The target is a DUF493 domain-containing protein from Sulfurimonas sp., or possibly one domain of it: MDAQVKSEEKYAKLSIAYEGKKESELVCSTVDKIIAKYDIQPLTYTCNISDTKNVMVIEYQDDADRVVGDIFEEIIKTLDIPICD

The starting binder is an antibody Fv: VH: DVQLQESGPSLVKPSQTLSLTCSVTGDSVTSGVWSWIRKFPGNRLEYMGFVNRKGKAYYNPSLKSRISITRDTSKNQYYLDLNSVTTEDTATYYCANFDLEYWGQGTLVTVSA VL: DIVLTQSPATLSVTPGNSVSLSCRASQSVYHLLHWYQQKSHESPRLLIKYAKDLQSGIPSRFSGSGSGTDFTLSINSVETEDFGMYFCQQALNTTSTFGGGTKLEIK

Co-folded model of the target and the binder:
């Protein structure tokens, strides 16, 4: 399971690459729970790379709340994903 | 220092609504996420639900038709309402933050005719 | 529903001995399992987050291990202040569930 963050002045995106039904359940449950805490609704969508490989994308297109970094950091930490460059 | 304290009646009759208040000090109710938990006789814990930073509540599905969690930002309080109680709702009720790091002292509510 | 089964229900121990408490989940909760202690007439106290992360102020004689469905709380050299109830909690779901508890009592 890997993740990438893209951040610009009025745009932030977290992409989570995962595989299989178990990882899909963990990722969906974690994202839903953390978004429920902060109640700042992103645009969320999933890209199917193959039959078993997926990328969930979580996008915020406004800079209305600086807690977006906290949301992404909590998701990454909860999923126990190592930080990548 | 965040402190939580439950208040409300200790005795409620069956079919009535159980209503409890949690008073929050040392933090704003609007800056946190706040939960209700209960402990039944026999030491079983049940997570009841929470109210988030924007005042939206999320409930344990087993309670969804009977439970309401709300808040009053001017009083720095949040509330539990549990409708149509039975003797099986007799428990010690706790308020706590979302991560369950800070708990109130608990209040015993007995449901009895 | 995710069911957490704690065993044993009661564990009698002489202070100074070490113990292990079990928590088993009906389906994988990954590493999203937390441990709590509740002494008589007190509120629950968070001991361990994410299966193994010892919380600030908790003695180092406490440790957690496991992942998936099988988890263990270990207490090395039990002290008299350790007696009470111990609960596990799964944090996978938006509203979580608790185990039935293990009572740790003096032998």
């Amino acid at each position: 399971m890997d993740a990438q963050v893209k951040s610009e002045e009025k745009y932030a995106k977290l992409s989570i690459a995962y595989e299989g039904k178990k990882e899909s359940e963990l990722v969906c449950s974690t994202v839903d729970k953390i978004i429920a805490k902060y109640d700042i609704q992103p645009l969320t969508y999933t890209c199917n790379i193959s039959d078993t490989k997926n990328v969930m994308v979580i996008e915020y297109q406004d800079d209305a709340d600086r807690v977006v970094g906290d949301i992404f950091e909590e998701i990454i930490k909860t999923l126990d994903i190592p930080i990548c460059d | 220092d965040v402190q939580l304290q439950e208040s409300g009646p200790s005795l409620v009759k069956p079919s009535q609504t159980l209503s409890l208040t949690c008073s929050v000090t040392g933090d704003s109710v609007t800056s946190g996420v706040w939960s209700w938990i209960r402990k039944f006789p026999g030491n079983r814990l049940e997570y009841m639900g929470f109210v988030n930073r924007k005042g939206k509540a999320y409930y344990n599905p087993s309670l969804k038709s009977r439970i309401s969690i709300t808040r009053d930002t001017s009083k720095n309080q949040y509330y539990l309402d549990l409708n149509s109680v039975t003797t099986e709702d007799t428990a010690t009720y706790y308020c706590a933050n979302f991560d369950l790091e800070y708990w109130g002292q608990g209040t015993l509510v007995t449901v009895s005719a | 529903d995710i069911v957490l089964t704690q065993s044993p229900a009661t564990l009698s121990v002489t202070p100074g001995n070490s113990v292990s408490l079990s928590c088993r989940a009906s389906q994988s909760v990954y590493h999203l399992l937390h441990w709590y202690q509740q002494k008589s007439h007190e509120s629950p106290r968070l001991l361990i987050k994410y299966a193994k992360d010892l919380q600030s102020g908790i003695p180092s004689r406490f440790s957690g291990s496991g992942s998936g469905t099988d988890f263990t709380l270990s207490i090395n050299s039990v002290e008299t202040e350790d007696f009470g109830m111990y609960f596990c909690q799964q944090a996978l779901n938006t509203t979580s569930t608790f185990g039935g508890g293990t009572k740790l009592e003096i032998k």

The site is mostly helical, spanning Lys22 to Tyr38 and Glu74 to Leu79, with loop residues Asp39, Ile40 and Asp80 alongside. Numbering is sequential along each chain. Binder residues are marked heavy or light, and unmarked residues belong to the target. All structures and rankings are predictions, with no experiment behind them.

Problem: What do heavy Phe98→Gln, light His31→Leu and light Thr94→Trp do? The phenylalanine lies against Lys33 and Lys37, the histidine touches Leu79 and hydrogen-bonds to Thr78's backbone, and the threonine grazes Lys33.

Solution: The mutant ranks far lower, with no reliable pose. Leucine cannot make the histidine's bond, though any of the substitutions could be responsible. The starting design remains the parent sequence.

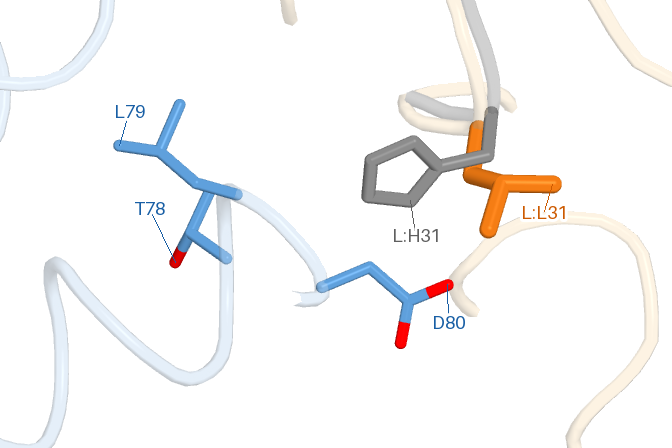
Light His31→Leu is overlaid on the parent pose near Thr78, Leu79 and Asp80, with the old side chain gray, the new orange and target residues blue. Here and below, any dashes link polar atoms that lie close in one sampled model; the discussion ignores those that don't recur across predictions.

Problem: How do heavy Val33→Ala and light Ala91→Ser fare? The valine rests on Lys37, and the alanine's backbone hydrogen-bonds to Lys33.

Solution: This mutant scores above the parent sequence and replaces it. Heavy Ala33 only brushes Lys37, while light Ser91 keeps the backbone bond. Light Thr94 settles against Lys33, but light Leu32 loses Thr78 and light Asn93 its Lys33 bond. These contacts do not clearly explain the gain.

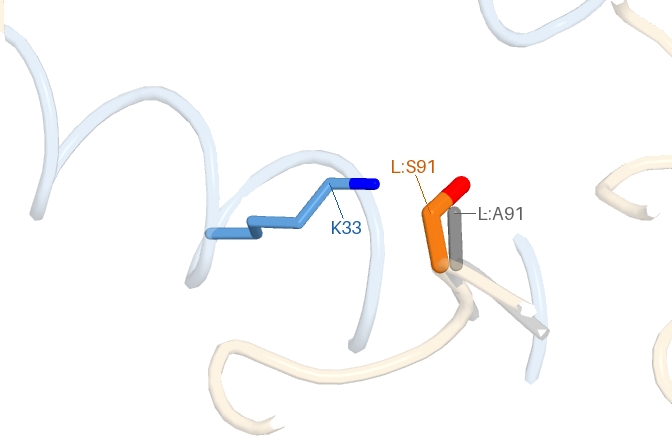
Light Ala91→Ser is shown with Lys33.

Problem: What about heavy Arg53→Lys, heavy Tyr58→Trp and light Tyr50→Val? The arginine touches Tyr38 and Val67 and bonds backbone to backbone with Lys37. The tyrosines contact Ala36 and Thr78, respectively.

Solution: The mutant underperforms in silico. The lysine loses Val67, the tryptophan hardly reaches Ala36, and the valine has no steady contact. Thinner packing probably outweighs light Asn93's restored bond to Lys33.

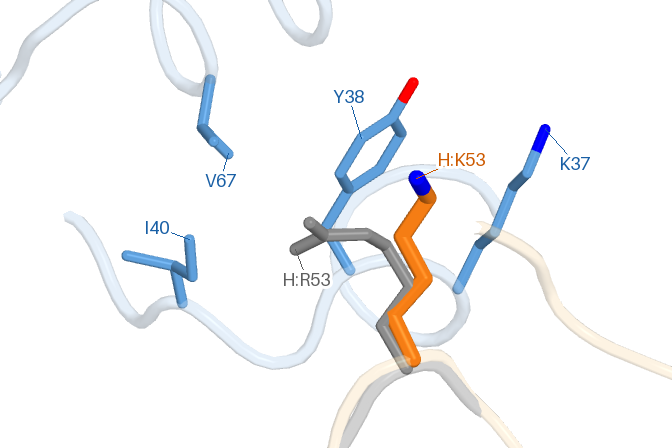
Heavy Arg53→Lys is shown with Lys37, Tyr38 and Val67.

Problem: What follows from light Tyr30→Met and light Leu92→Thr? The tyrosine covers Lys22, Glu25 and Leu26, hydrogen-bonding to Glu25 and Lys22's backbone. The leucine touches Ser29.

Solution: The pair is computed to be highly unfavorable, and no dependable pose emerges. Flexible methionine may be a poor replacement for a flat ring against this helix.

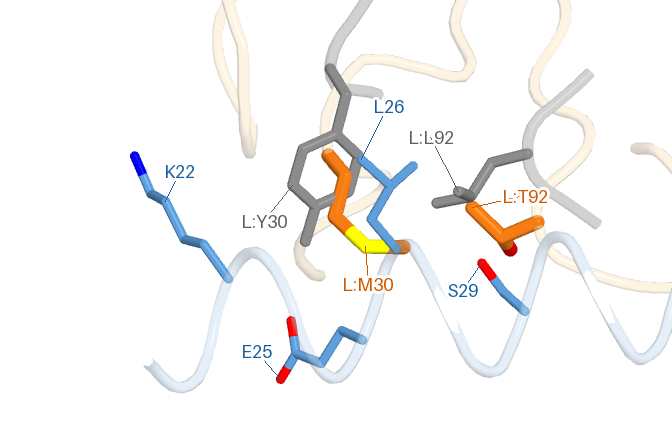
Light Tyr30→Met and light Leu92→Thr are shown with Lys22, Glu25, Leu26 and Ser29.

Problem: How about light Tyr30→Ser, light Ser91→Asn and light Leu92→His? The original residues contact the Lys22–Leu26 patch, Lys33 and Ser29, respectively.

Solution: The mutant scores far below the parent sequence. The asparagine adds a hydrogen bond to Lys33, and the histidine touches Leu26 and bonds to Ser29 through its backbone. However, light Ser30 retains only Leu26, and heavy Phe98 and light Thr94 leave Lys33. New polar contacts apparently cannot repay the lost packing.

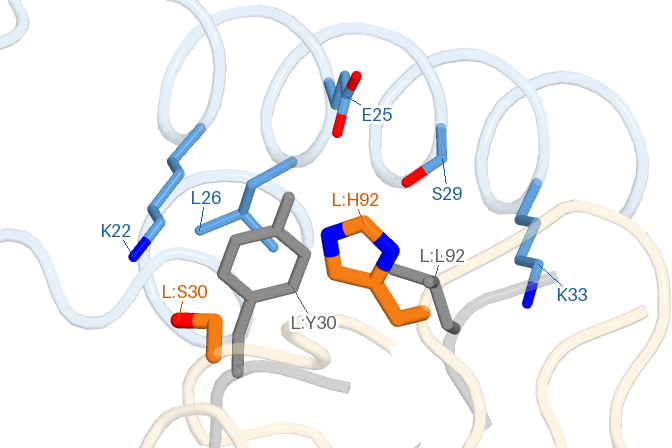
Light Leu92→His and light Tyr30→Ser are shown with Lys22, Glu25, Leu26 and Ser29.

Problem: What happens with heavy Glu101→Asp, light Asn93→Arg and light Thr94→Ile? The glutamate has no steady target contact, the asparagine skims Ser29 and Lys33, and the threonine leans on Lys33.

Solution: The mutant ranks higher and becomes the parent sequence. The arginine forms a salt bridge with Glu25 and a backbone bond to Lys33. Isoleucine lies against Lys33, suiting lysine's hydrocarbon stem, while the aspartate stays clear of the target. The salt bridge is a plausible contributor, though it is not tested alone.

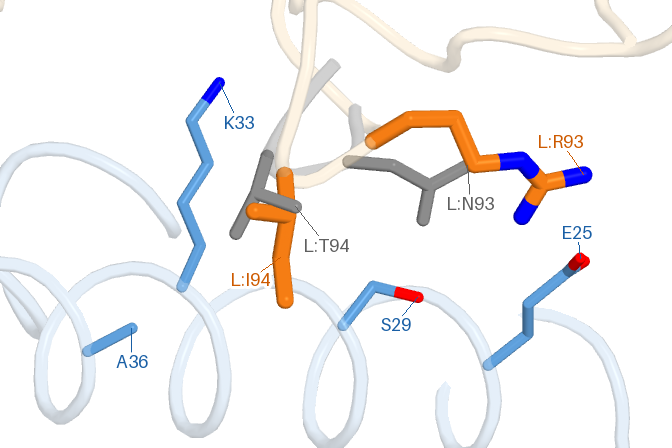
Light Asn93→Arg and light Thr94→Ile are shown with Glu25, Ser29 and Lys33.

Problem: Where do heavy Ala33→Ile, heavy Lys54→Trp and heavy Tyr58→Val lead? The alanine grazes Lys37, the lysine meets Asp39, and the tyrosine covers Ala36.

Solution: They rank far lower, leaving the pose uncertain. Added bulk near Lys37, a lost positive charge beside Asp39 or reduced cover for Ala36 could each matter.

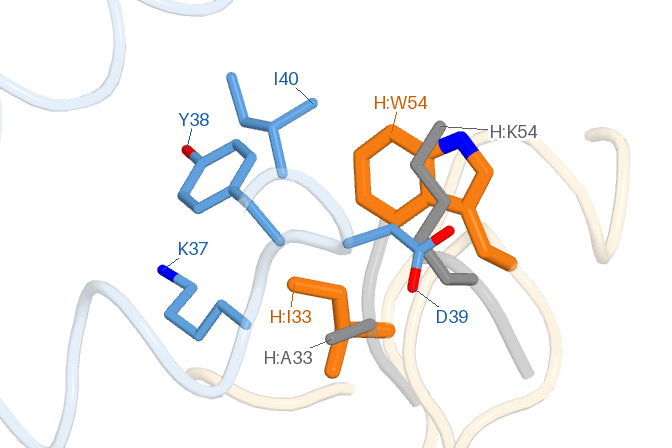
Heavy Lys54→Trp and heavy Ala33→Ile are shown with Lys37, Tyr38 and Asp39.

Problem: What is the effect of heavy Asn52→Ile, light Tyr30→Asp and light Ile94→Ser? The asparagine bonds to Ala36's backbone and touches Lys37 and Asp39. The tyrosine covers the Lys22–Leu26 patch, and the isoleucine contacts Lys33.

Solution: The mutant badly underperforms in silico and cannot be placed reliably. Isoleucine's side chain cannot hydrogen-bond, and aspartate would bring a negative charge near Glu25, so several causes are possible.

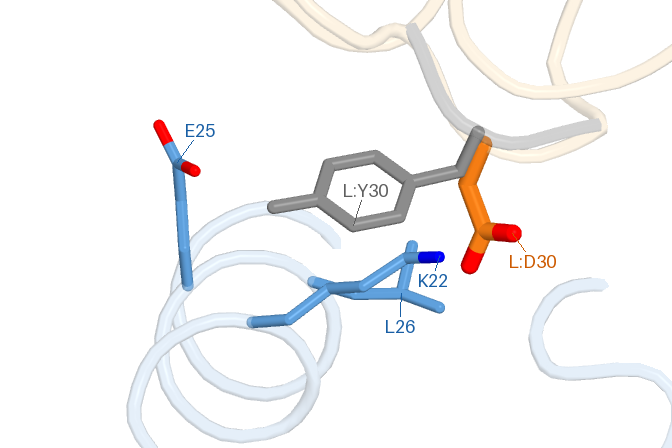
Light Tyr30→Asp is overlaid on the parent pose beside Lys22, Glu25 and Leu26.

Problem: How do heavy Tyr58→Leu and light Tyr30→Arg compare with the tyrosines, which lie against Ala36 and the Lys22–Leu26 patch?

Solution: They score far below them, without a trustworthy pose. Arginine could in principle pair with Glu25, but it would also approach Lys22, and both positions lose a ring that probably supports packing.

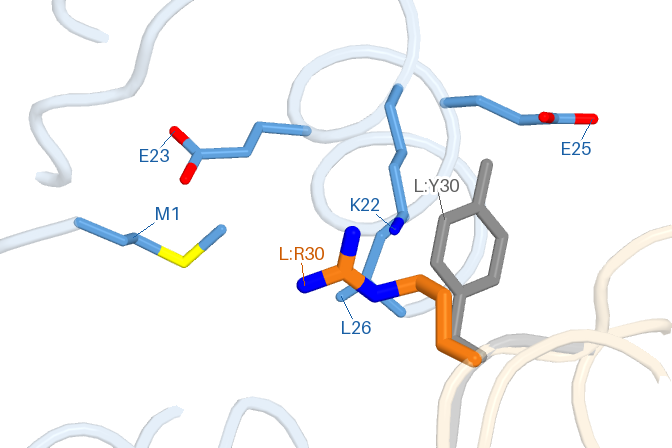
Light Tyr30→Arg is overlaid on the parent pose near Lys22, Glu25 and Leu26.

Problem: What comes of heavy Phe50→Arg, heavy Phe98→Leu and light Ser96→Asp? Heavy Phe50 brushes Ala36 and Lys37, heavy Phe98 lies against Lys33 and Lys37, and the serine just reaches Lys33.

Solution: The combination is computed to be strongly unfavorable, and the pose is unresolved. Arginine near Lys37 may be repelled, and leucine may cover the lysine stems less well.

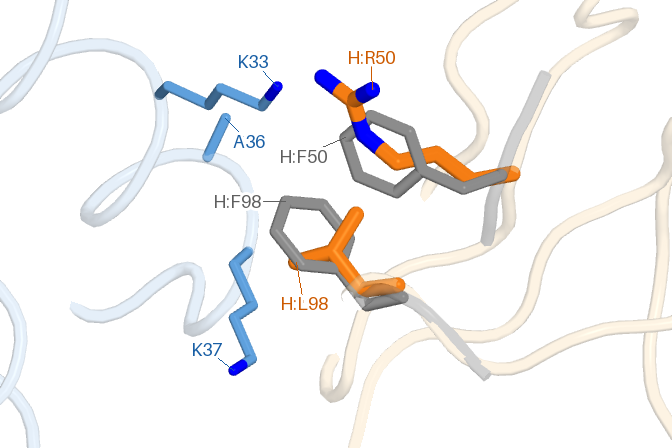
Heavy Phe98→Leu and heavy Phe50→Arg are overlaid on the parent pose near Lys33, Ala36 and Lys37.

Problem: What do heavy Ala33→Leu, heavy Phe98→Val and light Ser91→Tyr bring? The alanine grazes Lys37, the phenylalanine spans Lys33 and Lys37, and the serine's backbone bonds to Lys33.

Solution: The mutant ranks far lower. The leucine, the valine and heavy Phe50 all contact Lys37, and the tyrosine bonds to both lysines. Yet the valine misses Lys33, light Leu92 loses Ser29, and light Arg93 loses its backbone bond. Crowding may be displacing the light chain loop.

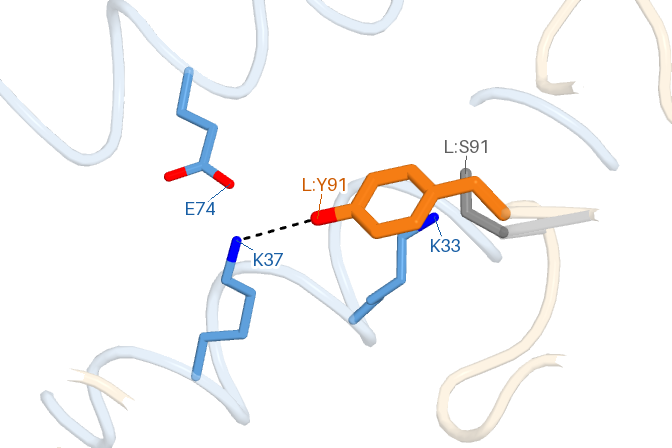
Light Ser91→Tyr is shown with Lys33, Lys37 and Glu74.

Problem: What results from heavy Arg53→Pro, light Ser91→Gly and light Arg93→Asp? Heavy Arg53 touches Tyr38 and bonds to Lys37's backbone. Both light residues make backbone bonds to Lys33, and light Arg93 also pairs with Glu25.

Solution: The mutant scores below the parent sequence. The Lys33 bonds and Tyr38 contact survive, but the Lys37 bond and the salt bridge vanish. Both losses may contribute: proline has no backbone NH to donate, and aspartate shares Glu25's charge.

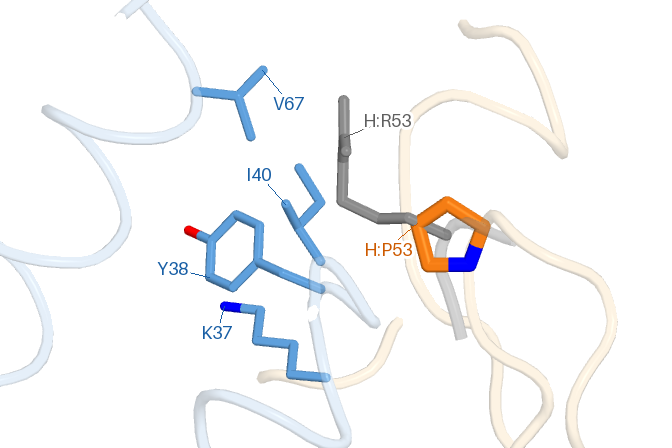
Heavy Arg53→Pro is shown with Lys37 and Tyr38.

Problem: And heavy Arg53→Pro with heavy Tyr58→Gln and heavy Phe98→Met? Here the old residues contact Lys37 and Tyr38, Ala36, and the Lys33/Lys37 pair, respectively.

Solution: This mutant underperforms by a wide margin. Methionine keeps both lysine contacts, and proline touches Lys37, Tyr38 and Asp39 but again lacks the backbone bond. The glutamine loses Ala36, as does heavy Asn52, suggesting that this loop is less well anchored.

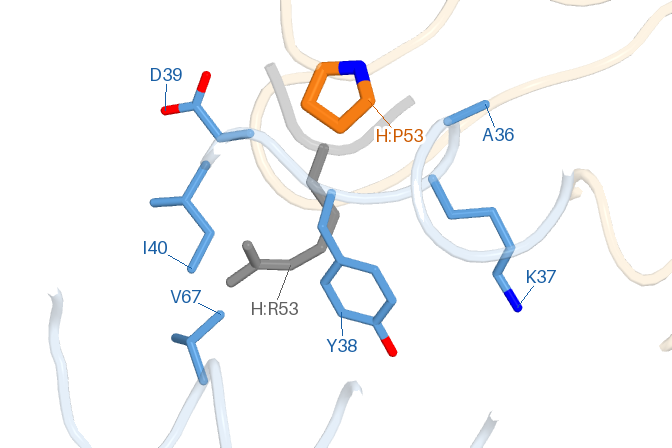
Heavy Arg53→Pro is shown with Ala36, Lys37, Tyr38 and Asp39.

Problem: How do heavy Phe50→Leu, light Tyr30→Met and light Ser91→Leu perform? The phenylalanine skims Ala36 and Lys37, the tyrosine covers the Lys22–Leu26 patch, and the serine's backbone bonds to Lys33.

Solution: They rank far lower, with no credible pose. Methionine again features in a poor result, although bulk at light position 91 could also be to blame.

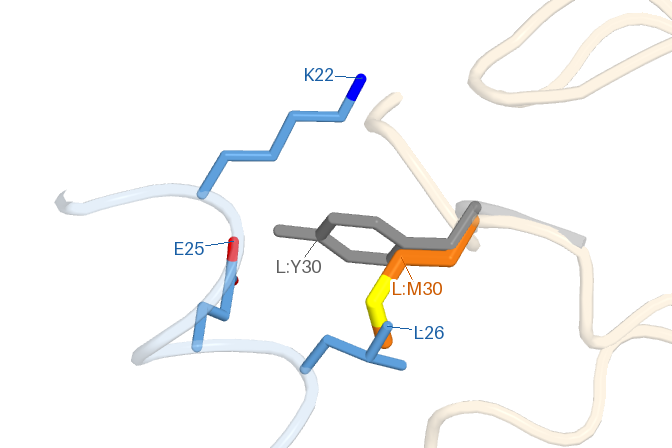
Light Tyr30→Met is overlaid on the parent pose beside Lys22, Glu25 and Leu26.

Problem: What changes with heavy Tyr58→Val, light Tyr30→His and light His31→Thr? The tyrosines contact Ala36 and the Lys22–Leu26 patch. The histidine bonds to Thr78's backbone and touches Leu79 and Asp80.

Solution: The set is computed to be unfavorable. Light His30 keeps only Leu26, and neither the valine nor the threonine holds a steady contact. These smaller side chains probably lack the reach.

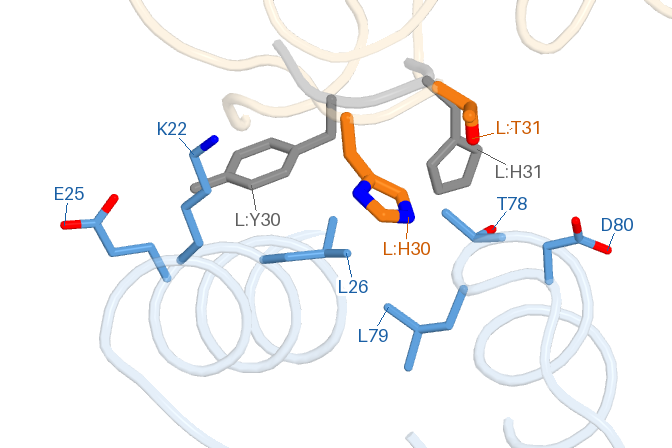
Light Tyr30→His and light His31→Thr are shown with Lys22, Glu25, Leu26, Thr78 and Leu79.

Problem: What about heavy Gly32→Asn, heavy Arg53→Leu and light Tyr30→Phe? The glycine has no steady contact, the arginine meets Tyr38 and Lys37's backbone, and the tyrosine covers the Lys22–Leu26 patch with both ring and hydroxyl.

Solution: The mutant outperforms the parent sequence in silico and takes its place. Phenylalanine gives up the hydrogen bonds but keeps the packing, suggesting that the ring is what matters. Leucine retains the old contacts and also rests on Lys37, which the asparagine brushes. Heavy Lys54 gains Ile40. Better nonpolar contact may explain the combined gain.

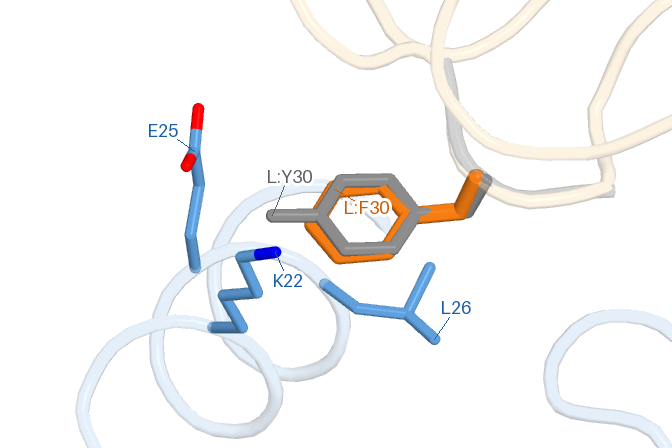
Light Tyr30→Phe is shown with Lys22, Glu25 and Leu26.

Problem: How do heavy Leu53→Val, light His31→Thr and light Arg93→Lys fare? The leucine touches Lys37 and Tyr38. The histidine contacts Leu26, Leu79 and Thr78's backbone, and the arginine pairs with Glu25.

Solution: The mutant ranks lower. Valine keeps the backbone bond but stops packing against Lys37, threonine again has no steady contact, and lysine makes no salt bridge despite its charge. Each is shorter than the residue it replaces, which probably matters.

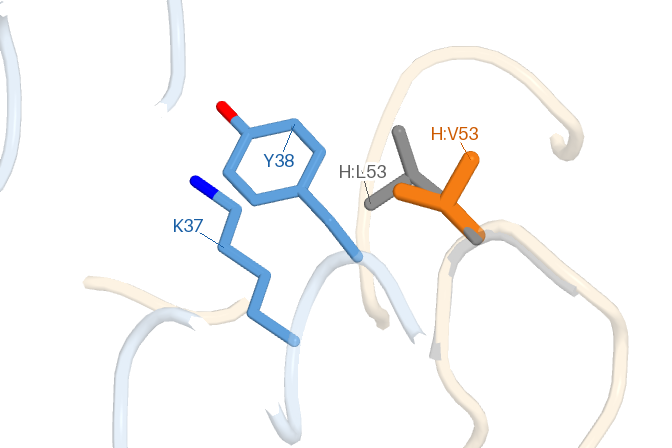
Heavy Leu53→Val is shown with Lys37 and Tyr38.

The best design carries heavy Gly32→Asn, Val33→Ala, Arg53→Leu and Glu101→Asp, plus light Tyr30→Phe, Ala91→Ser, Asn93→Arg and Thr94→Ile. It ranks far above the start and has a confidently predicted interface: VH: DVQLQESGPSLVKPSQTLSLTCSVTGDSVTSNAWSWIRKFPGNRLEYMGFVNLKGKAYYNPSLKSRISITRDTSKNQYYLDLNSVTTEDTATYYCANFDLDYWGQGTLVTVSA VL: DIVLTQSPATLSVTPGNSVSLSCRASQSVFHLLHWYQQKSHESPRLLIKYAKDLQSGIPSRFSGSGSGTDFTLSINSVETEDFGMYFCQQSLRITSTFGGGTKLEIK

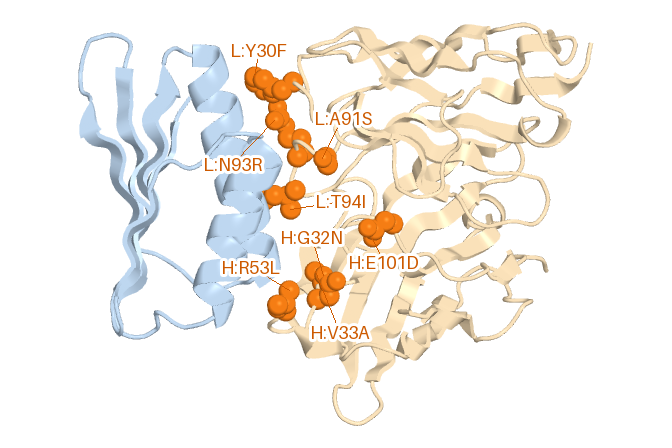
The final complex shows the target in pale blue, the binder in pale orange and the substituted side chains as orange spheres.

Because substitutions always come in groups, the lessons for individual positions are inferences. Around Lys33 and Lys37, the predictions favor nonpolar cover from heavy Phe98, heavy Leu53 and light Ile94, with small residues at heavy 33 and light 91. Backbone hydrogen bonds from light 91 and 93 hold Lys33, and one from heavy 53 holds Lys37. Heavy Asn52 and heavy Tyr58 secure Ala36, while heavy Lys54 meets Asp39 and Ile40.

Around Lys22, Glu25 and Leu26, they favor a six-membered aromatic ring at light 30 and arginine at light 93, with light Leu92 against Ser29 and light His31 reaching Thr78 and Leu79. They disfavor proline at heavy 53, bulk at heavy 33 or light 91, acidic residues near Glu25, and shorter side chains at heavy 58 or light 31. Heavy Asp99 still sits close to the like-charged Glu74, and the effect of changing it is untested.